# Mutating a nanobody against a DUF3179 protein

The target, a DUF3179 domain-containing protein from Actinomycetes: MNDVDRLLAQCSWLAEDISVGGPPEQHRPVKLPGLPAFSRLLSTATTTPVRIDGVGHELLAWGPAAARRGWLCRSPEPDDNGAEVPETLRSVWTATGGIVGHFGEPTSPWWWINCDAVLTREAAGSGVDGVFAAYRWMWTDEGLEVPVKSEDFVVVATEANGNLTLAHRRTGEIIWFAPDHAESGVSVLPGCPEYTLYTFDAAPDLPSWVEAGATQWGS

The starting nanobody: QVQLVESGGGSVQAGGSLRLSCAASGSISNILSMGWFRQAPGKEREGVAALVTDDGDTYYANSVKGRFTVSLDNAKNTVYLQMNSLKPEDTALYYCAARQRLELSGGTYTYQRYWGQGTQVTVSA

Predicted complex (target, then binder):
Amino acid sequence: MNDVDRLLAQCSWLAEDISVGGPPEQHRPVKLPGLPAFSRLLSTATTTPVRIDGVGHELLAWGPAAARRGWLCRSPEPDDNGAEVPETLRSVWTATGGIVGHFGEPTSPWWWINCDAVLTREAAGSGVDGVFAAYRWMWTDEGLEVPVKSEDFVVVATEANGNLTLAHRRTGEIIWFAPDHAESGVSVLPGCPEYTLYTFDAAPDLPSWVEAGATQWGS
Amino acid sequence: QVQLVESGGGSVQAGGSLRLSCAASGSISNILSMGWFRQAPGKEREGVAALVTDDGDTYYANSVKGRFTVSLDNAKNTVYLQMNSLKPEDTALYYCAARQRLELSGGTYTYQRYWGQGTQVTVSA
Repeated sequence: MNDVDRLLAQCSWLAEDISVGGPPEQHRPVKLPGLPAFSRLLSTATTTPVRIDGVGHELLAWGPAAARRGWLCRSPEPDDNGAEVPETLRSVWTATGGIVGHFGEPTSPWWWINCDAVLTREAAGSGVDGVFAAYRWMWTDEGLEVPVKSEDFVVVATEANGNLTLAHRRTGEIIWFAPDHAESGVSVLPGCPEYTLYTFDAAPDLPSWVEAGATQWGS
Repeated sequence: QVQLVESGGGSVQAGGSLRLSCAASGSISNILSMGWFRQAPGKEREGVAALVTDDGDTYYANSVKGRFTVSLDNAKNTVYLQMNSLKPEDTALYYCAARQRLELSGGTYTYQRYWGQGTQVTVSA
């Protein structure tokens, strides 16, 4: 069973046509400033070129056959200095276009396990204003105002249940929009009611959040 | 080419059960998975359940876990969907799907998806 077979077994409802462009190879070396765990993880992967409906992807994989794990990633693109996103995200995109699927799981809890997209250009280009507008009543019912401006944030992860991880465009501060439940290790953002906005106790900014996800996957 | 023929759809009251069948025929070597998708009016097609043919591993959408069971009869190349405790929100056109690996030259592969024509399931309140 090759790595593409493993991906398709776990992501069997992918509807698209998929072709494999070559055998697995060692991933190119990666050294991203401030992201040593993420860089090491990418640098140690095997990679298989995959096209989905003609769109280039890289399937990254780790571990022995009995415990094989992998990420379906969009192909990297050149740095776009014109994008109004955190520098960390632009840096990541030179190494990978972000994660859009996976197979296998680490033995430890992994923050990205329910995400449909992590660190993708598509997610970062999606609008946040409509989501905040739809949930503004949660603040106003409590006599509060939303303490952040939705236009200051970009999406860095989307979850199947509608939860979003957001990064501040200039500072890289991370907040988590979780209207249906909260987990341990998060705190309600000051000025917000439950089930709206949270911070991650151990990962306040985008570099620390990326490093946490990579460290959890590698464990 | 792989041909998929579904059967077993129909109307049932909430709480009831139905069993869908999908028979695969044609050039059926190297089918990696078979499964079920559904599409309700005005919604996108979504995955419901899938079975990996080599090891029998199964996967379910969260909305159907514990209520639906997918199984395979390898001798007949037929996949089944047992649907229990049906709810009105399960009303949809249900599609059988298969994915086949086709080897190309130079260590390359393509993965072809095949679809049935669909069978209607209607669940009344």

The site lies at the target's N-terminus, where a helix bearing V4, D5, L8 and A9 leads through a loop around W13 into a short strand, I18 to V20. The binder's CDR3 pairs with that strand and reaches the loop and helix. CDR1 and CDR2 also meet the helix, and framework residue F37 rests against target W13.

All structures and binding effects here come from computation, not experiment. Numbering is sequential along each chain and follows no antibody scheme.

## Step 1: T108V/Y111R/R113H

What does T108V/Y111R/R113H, all in CDR3, do to the starting design?

Prediction: The variant is expected to bind more weakly, so the starting design stays. Originally, binder T108 touches target G21, Y111 lies against V4, L8 and I18 while hydrogen-bonding to D5, and R113 bonds to the loop's backbone. The variant cannot be placed reliably. Arginine may suit the hydrophobic patch poorly, but no single mutation can be blamed.

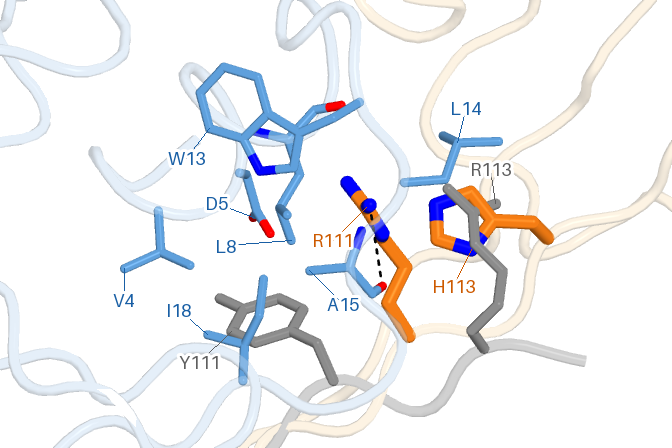
Y111R/R113H near target V4, D5, L8, L14 and I18, with old side chains gray, new ones orange and target residues blue. These views use one predicted model apiece and draw its polar contacts as dashes; the text follows the consensus of the predictions, so the two can differ.

## Step 2: Q112K

How does a positive charge from Q112K in CDR3 affect binding?

Prediction: This design is predicted to bind more tightly, and Q112K is kept. The glutamine has no steady partner, whereas lysine forms a salt bridge with target D17. Binder R113 also gains contact with A15 and a backbone hydrogen bond to D17, suggesting that the charge pair steadies this stretch of CDR3.

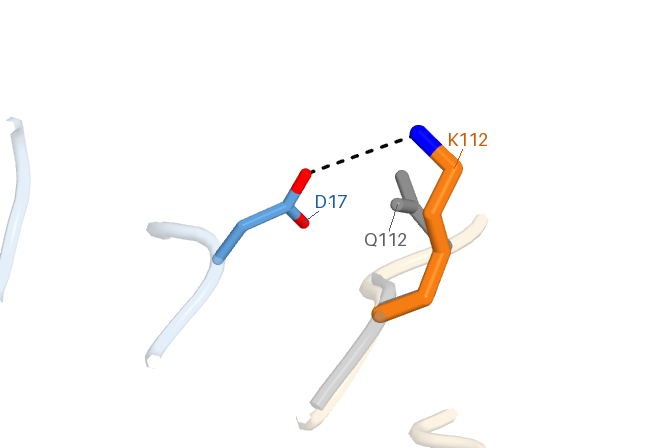
Q112K beside target D17.

## Step 3: Y109A/T110D

What happens with Y109A/T110D, where CDR3 runs along the target strand?

Prediction: The pair is predicted to be beneficial and is carried forward. Alanine gives up tyrosine's hydrogen bond to target N2 but keeps the packing and backbone pairing with V20, which evidently need no ring. Binder position 110 trades a hydrogen bond to the I18 backbone for one to S19. This step alone cannot divide the credit.

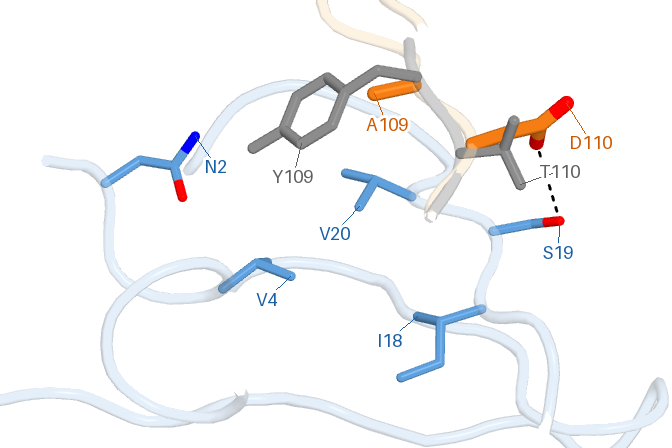
Y109A/T110D with target N2, I18, S19 and V20.

## Step 4: S33T

Does the extra methyl group of S33T in CDR1 matter?

Prediction: Tighter binding is predicted, so S33T joins the best design so far. Serine makes no lasting contact, while threonine grazes target L8 and A9. Binder L32 gains packing against D5, though Y59 loses contact with W13. The methyl may help CDR1 settle against the helix.

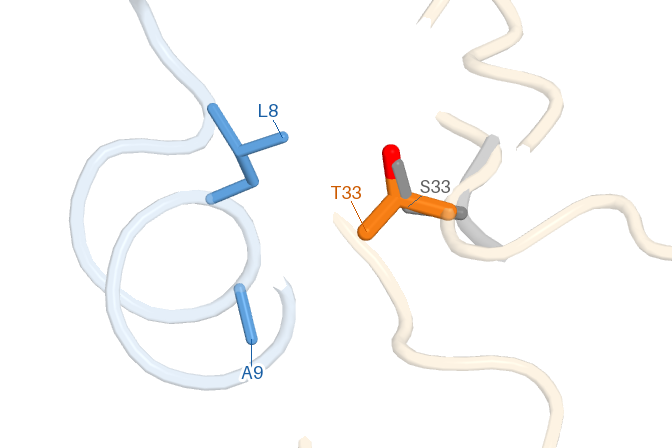
S33T next to target L8 and A9.

## Step 5: Y111A/R113D

What follows when Y111A/R113D removes a ring and reverses a charge in CDR3?

Prediction: The combination is predicted to be strongly deleterious and is dropped. Binder Y111 spans the target's helix and strand, and R113 hydrogen-bonds to the backbone of S12 and L14. No dependable pose emerges for the variant. Alanine cannot cover the same surface, and an aspartate side chain cannot donate to backbone carbonyls, so either loss could matter.

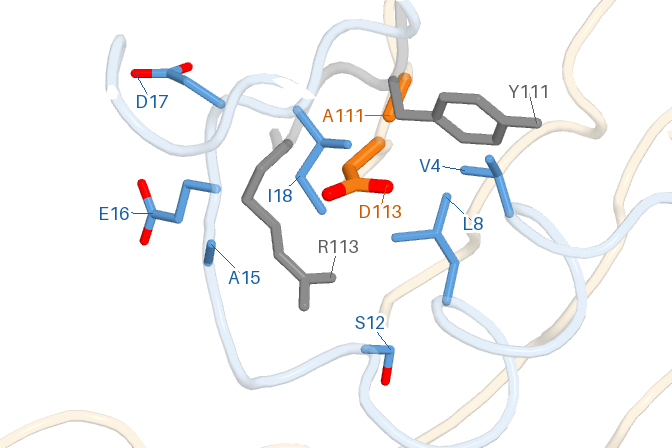
Y111A/R113D among target V4, L8, S12, D17 and I18.

## Step 6: D54E/E103D/D110T

How does the design fare with D54E/E103D/D110T, which resizes acidic residues in CDR2 and CDR3 and restores T110?

Prediction: It is predicted to bind more tightly and becomes the best design so far. The binder's longer E54 reaches target M1, while position 103 still has no steady contact. T110 gives up aspartate's bond to S19 and only brushes I18. Elsewhere, binder A50 now meets W13. The added packing may help, but the mutations' effects are not separated.

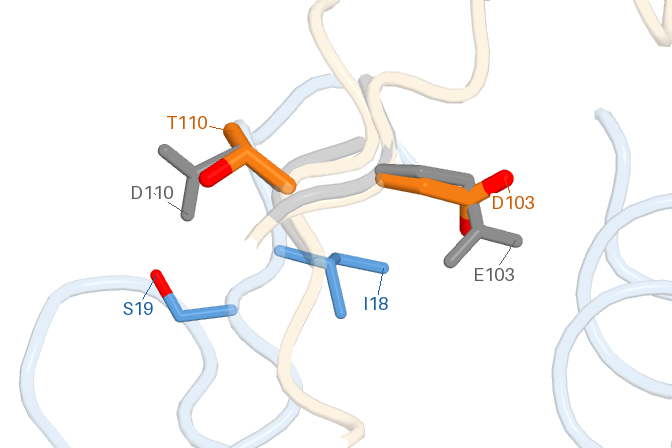
D110T/E103D, shown with target I18 and S19.

## Step 7: T108R

What does a long, charged side chain bring to CDR3 in T108R?

Prediction: The mutation is predicted to be neutral and is not kept. Arginine lies against target G21 just as threonine does, and its charge finds no partner.

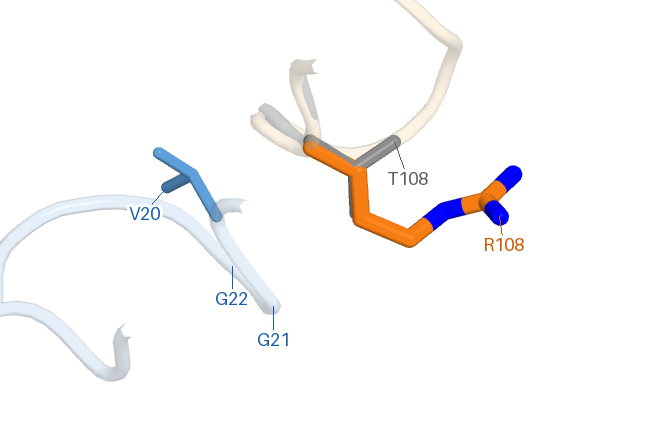
T108R near target V20, G21 and G22.

## Step 8: S29L

Does making CDR1 more hydrophobic with S29L change anything?

Prediction: Computed binding stays about the same, and S29 remains. Neither side chain engages the target steadily, which probably explains the indifference.

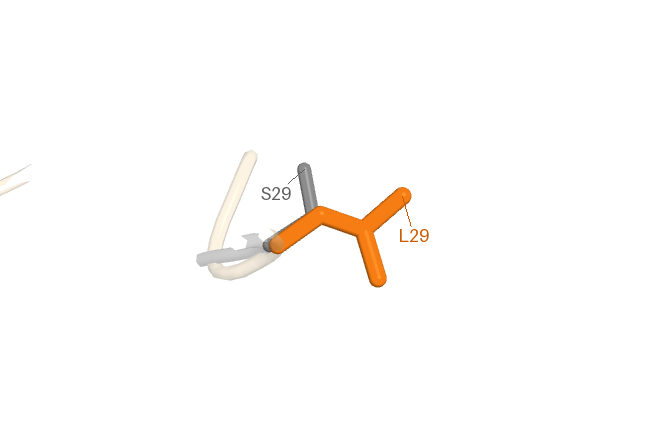
S29L, with no target residue close enough to draw.

## Step 9: R101L

What if R101L exchanges a CDR3 charge for a hydrophobic group?

Prediction: The variant is predicted to bind far more weakly, so R101 stays. Arginine forms a salt bridge with target D5, and leucine offers no contact in its place. Packing also disappears between binder L32, A50 and E54 and target D5, W13 and M1, respectively. The salt bridge may therefore position the helix for the wider interface.

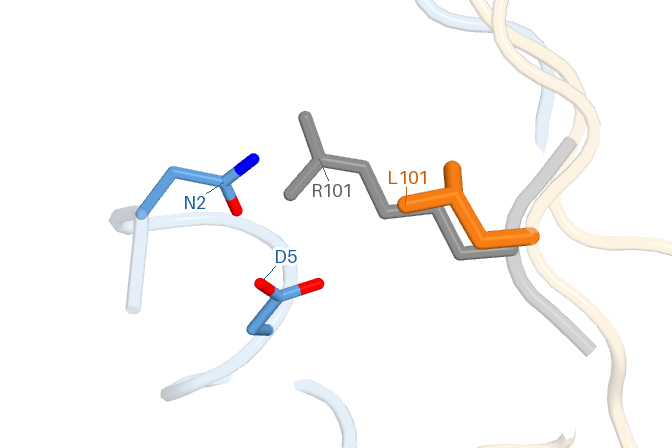
R101L beside target N2 and D5.

## Step 10: T108L

How does leucine compare with threonine in the CDR3 mutation T108L?

Prediction: The effect is predicted to be neutral, and T108 is retained. Leucine keeps the contact with target G21, while binder E54 loses M1 at no evident cost. Glycine has no side chain to complement, which may be why threonine, arginine and leucine serve alike.

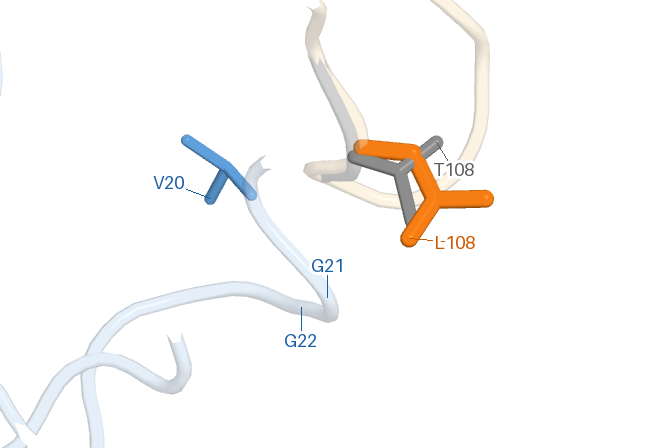
T108L near target V20, G21 and G22.

## Step 11: V52L/R99K/T108W

What comes of altering CDR2 and CDR3 together with V52L/R99K/T108W?

Prediction: Much weaker binding is predicted, and the set is discarded. Beforehand, binder V52 touches target A9, T108 touches G21, and R99 lies along L8 while hydrogen-bonding to the backbone of L14 and E16. The variant's placement is too uncertain to read. Lysine may fail to reproduce arginine's spread of hydrogen bonds, though the bulkier leucine or tryptophan could also interfere.

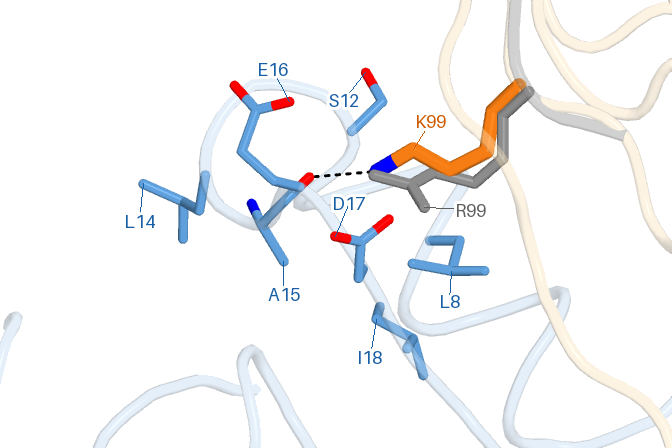
R99K among target L8, L14, A15 and E16.

## Step 12: Y111H

What is the effect of Y111H, which puts a smaller aromatic ring in CDR3?

Prediction: It is predicted to be strongly deleterious, so Y111 stays. Histidine keeps the backbone pairing with target I18 and touches L8 and I18, but loses the hydrogen bonds to N2 and D5 and the packing against V4, D5 and V20. New contacts from binder L102 and L104 do not compensate. Tyrosine's reach and hydroxyl both appear to matter.

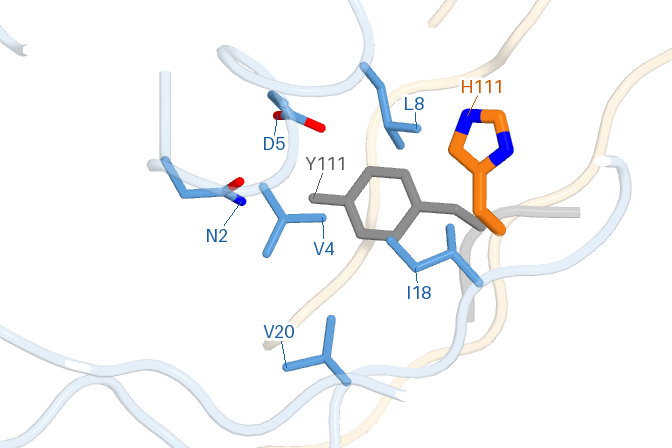
Y111H with target N2, V4, D5, L8, I18 and V20.

## Step 13: R99N/A109V

How does binding respond to R99N/A109V, shortening one CDR3 side chain and enlarging another?

Prediction: This variant is predicted to bind far more weakly and is set aside. It yields no trustworthy pose. Asparagine is probably too short to span target L8 and the loop backbone as arginine does, and valine adds bulk where alanine meets V20. Either could contribute.

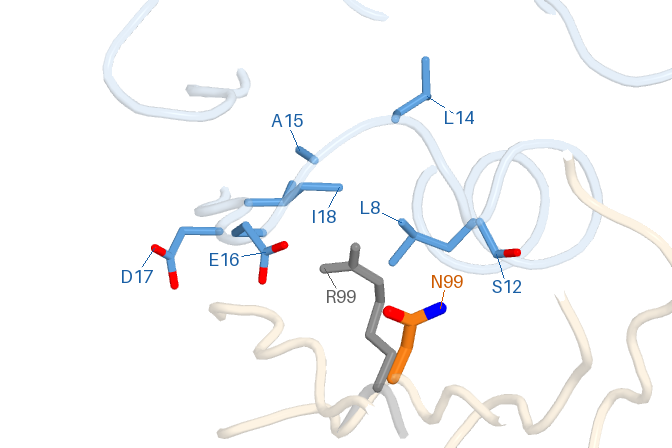
R99N among target L8, L14, A15 and E16.

## Step 14: G106K

What happens when G106K gives a CDR3 glycine a side chain?

Prediction: The mutation is predicted to be highly deleterious, and G106 is kept. Both residues merely skim target G22 and P23, so local contacts do not explain the result. Farther away, binder R113 loses its contacts with A15 and D17, W115 shifts from A15 to E16, and R99 gains a bond to the A15 backbone. Glycine may permit a loop shape that lysine disfavors.

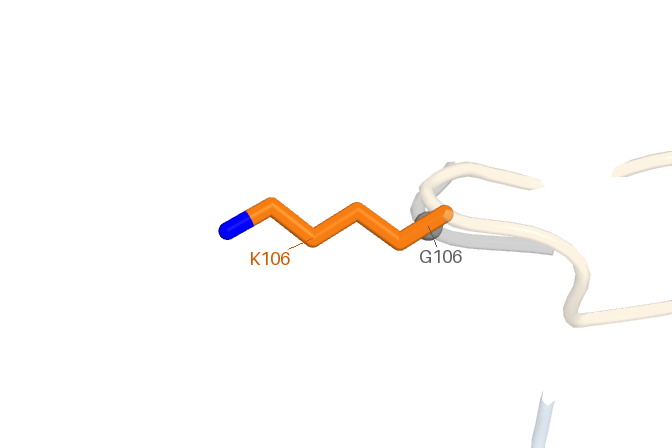
G106K, with no target residue near enough to show.

## Step 15: A50F

What does an aromatic ring do in CDR2 with A50F?

Prediction: The design is predicted to bind more weakly, so A50 remains. Alanine sits against target W13, whereas phenylalanine meets S12 instead, and binder R113 loses contact with A15. A small residue seems to leave the room that the target's tryptophan needs.

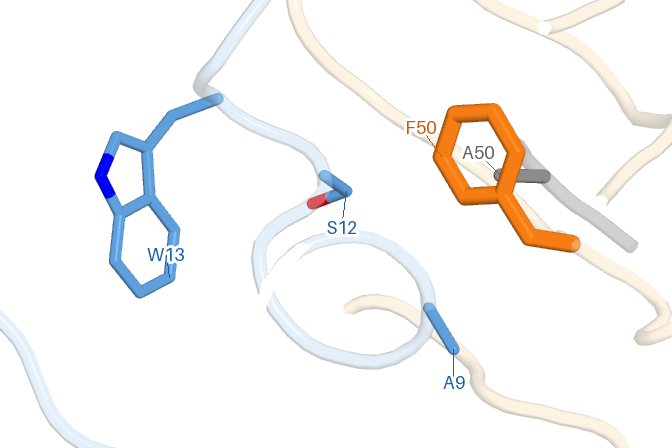
A50F beside target A9, S12 and W13.

## Step 16: A109L

How does A109L fare, placing a larger hydrophobic CDR3 residue beside the target strand?

Prediction: It is predicted to be deleterious and is not adopted. Leucine preserves the backbone pairing and packing with target V20, but binder A50, E54 and T108 lose W13, M1 and G21, respectively. The extra bulk may shift how the nanobody sits.

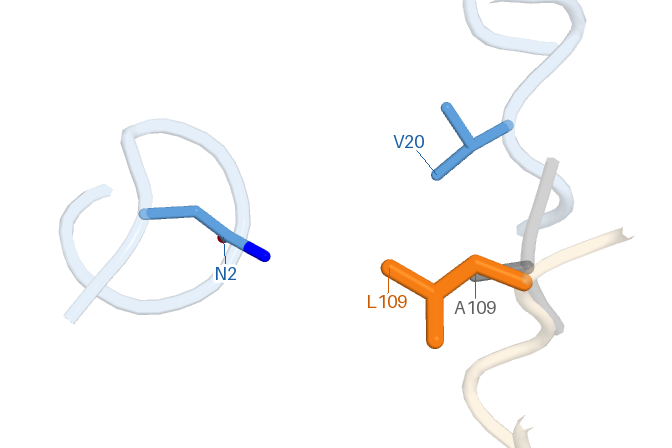
A109L with target N2 and V20.

## Step 17: A109Y

What if A109Y returns this CDR3 position to its original tyrosine?

Prediction: Far weaker binding is predicted, and alanine stays. Tyrosine keeps the contacts with target V20 and regains its hydrogen bond to N2, while binder T110 picks up S19. However, binder A50, Y111 and R113 lose packing against W13, V20 and A15, respectively. Together with A109L, this suggests that bulk here disturbs the surrounding fit, and that Y109A contributes to the gain in step 3.

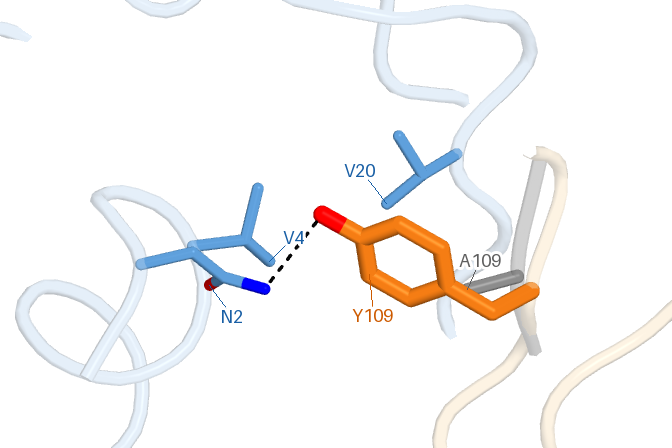
A109Y with target N2, V4 and V20.

## Which design comes out best?

The design from step 6 is best overall, carrying S33T/D54E/E103D/Y109A/Q112K. It is predicted to bind much more tightly than the start, with moderate confidence in the modelled interface.

Its sequence: QVQLVESGGGSVQAGGSLRLSCAASGSISNILTMGWFRQAPGKEREGVAALVTEDGDTYYANSVKGRFTVSLDNAKNTVYLQMNSLKPEDTALYYCAARQRLDLSGGTATYKRYWGQGTQVTVSA

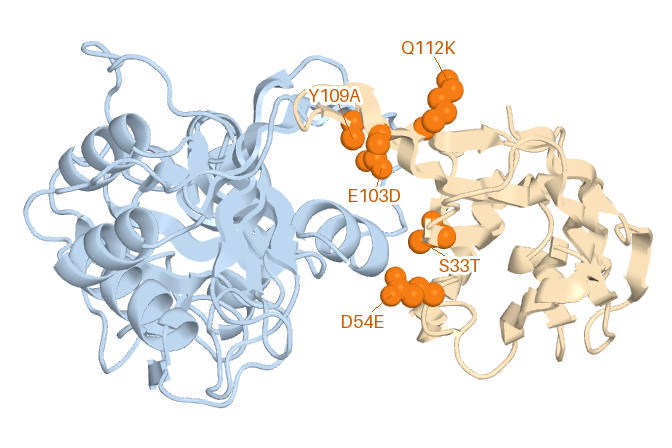
The whole final complex, with the target pale blue, the binder pale orange and side chains that differ from the start as orange spheres.

## What does this target want from a binder?

The predictions favor a CDR3 that pairs backbone to backbone with target I18 and V20 while gripping the helix. On the binder, that calls for tyrosine at 111 to cover V4, L8 and V20 and bond to N2 and D5, arginine at 101 opposite D5, and lysine at 112 opposite D17. Binder R99 and R113, which hydrogen-bond to the target loop's backbone, also look worth preserving, although they are only ever mutated alongside other residues.

Small residues are favored elsewhere on the binder: alanine at 50 and 109 and glycine at 106, with threonine preferred to serine at 33. Positions 29 and 108 tolerate the single mutations tried but gain nothing. The predictions argue against shrinking Y111, removing the salt bridge to target D5, or adding bulk at the small positions, even when that brings a new hydrogen bond.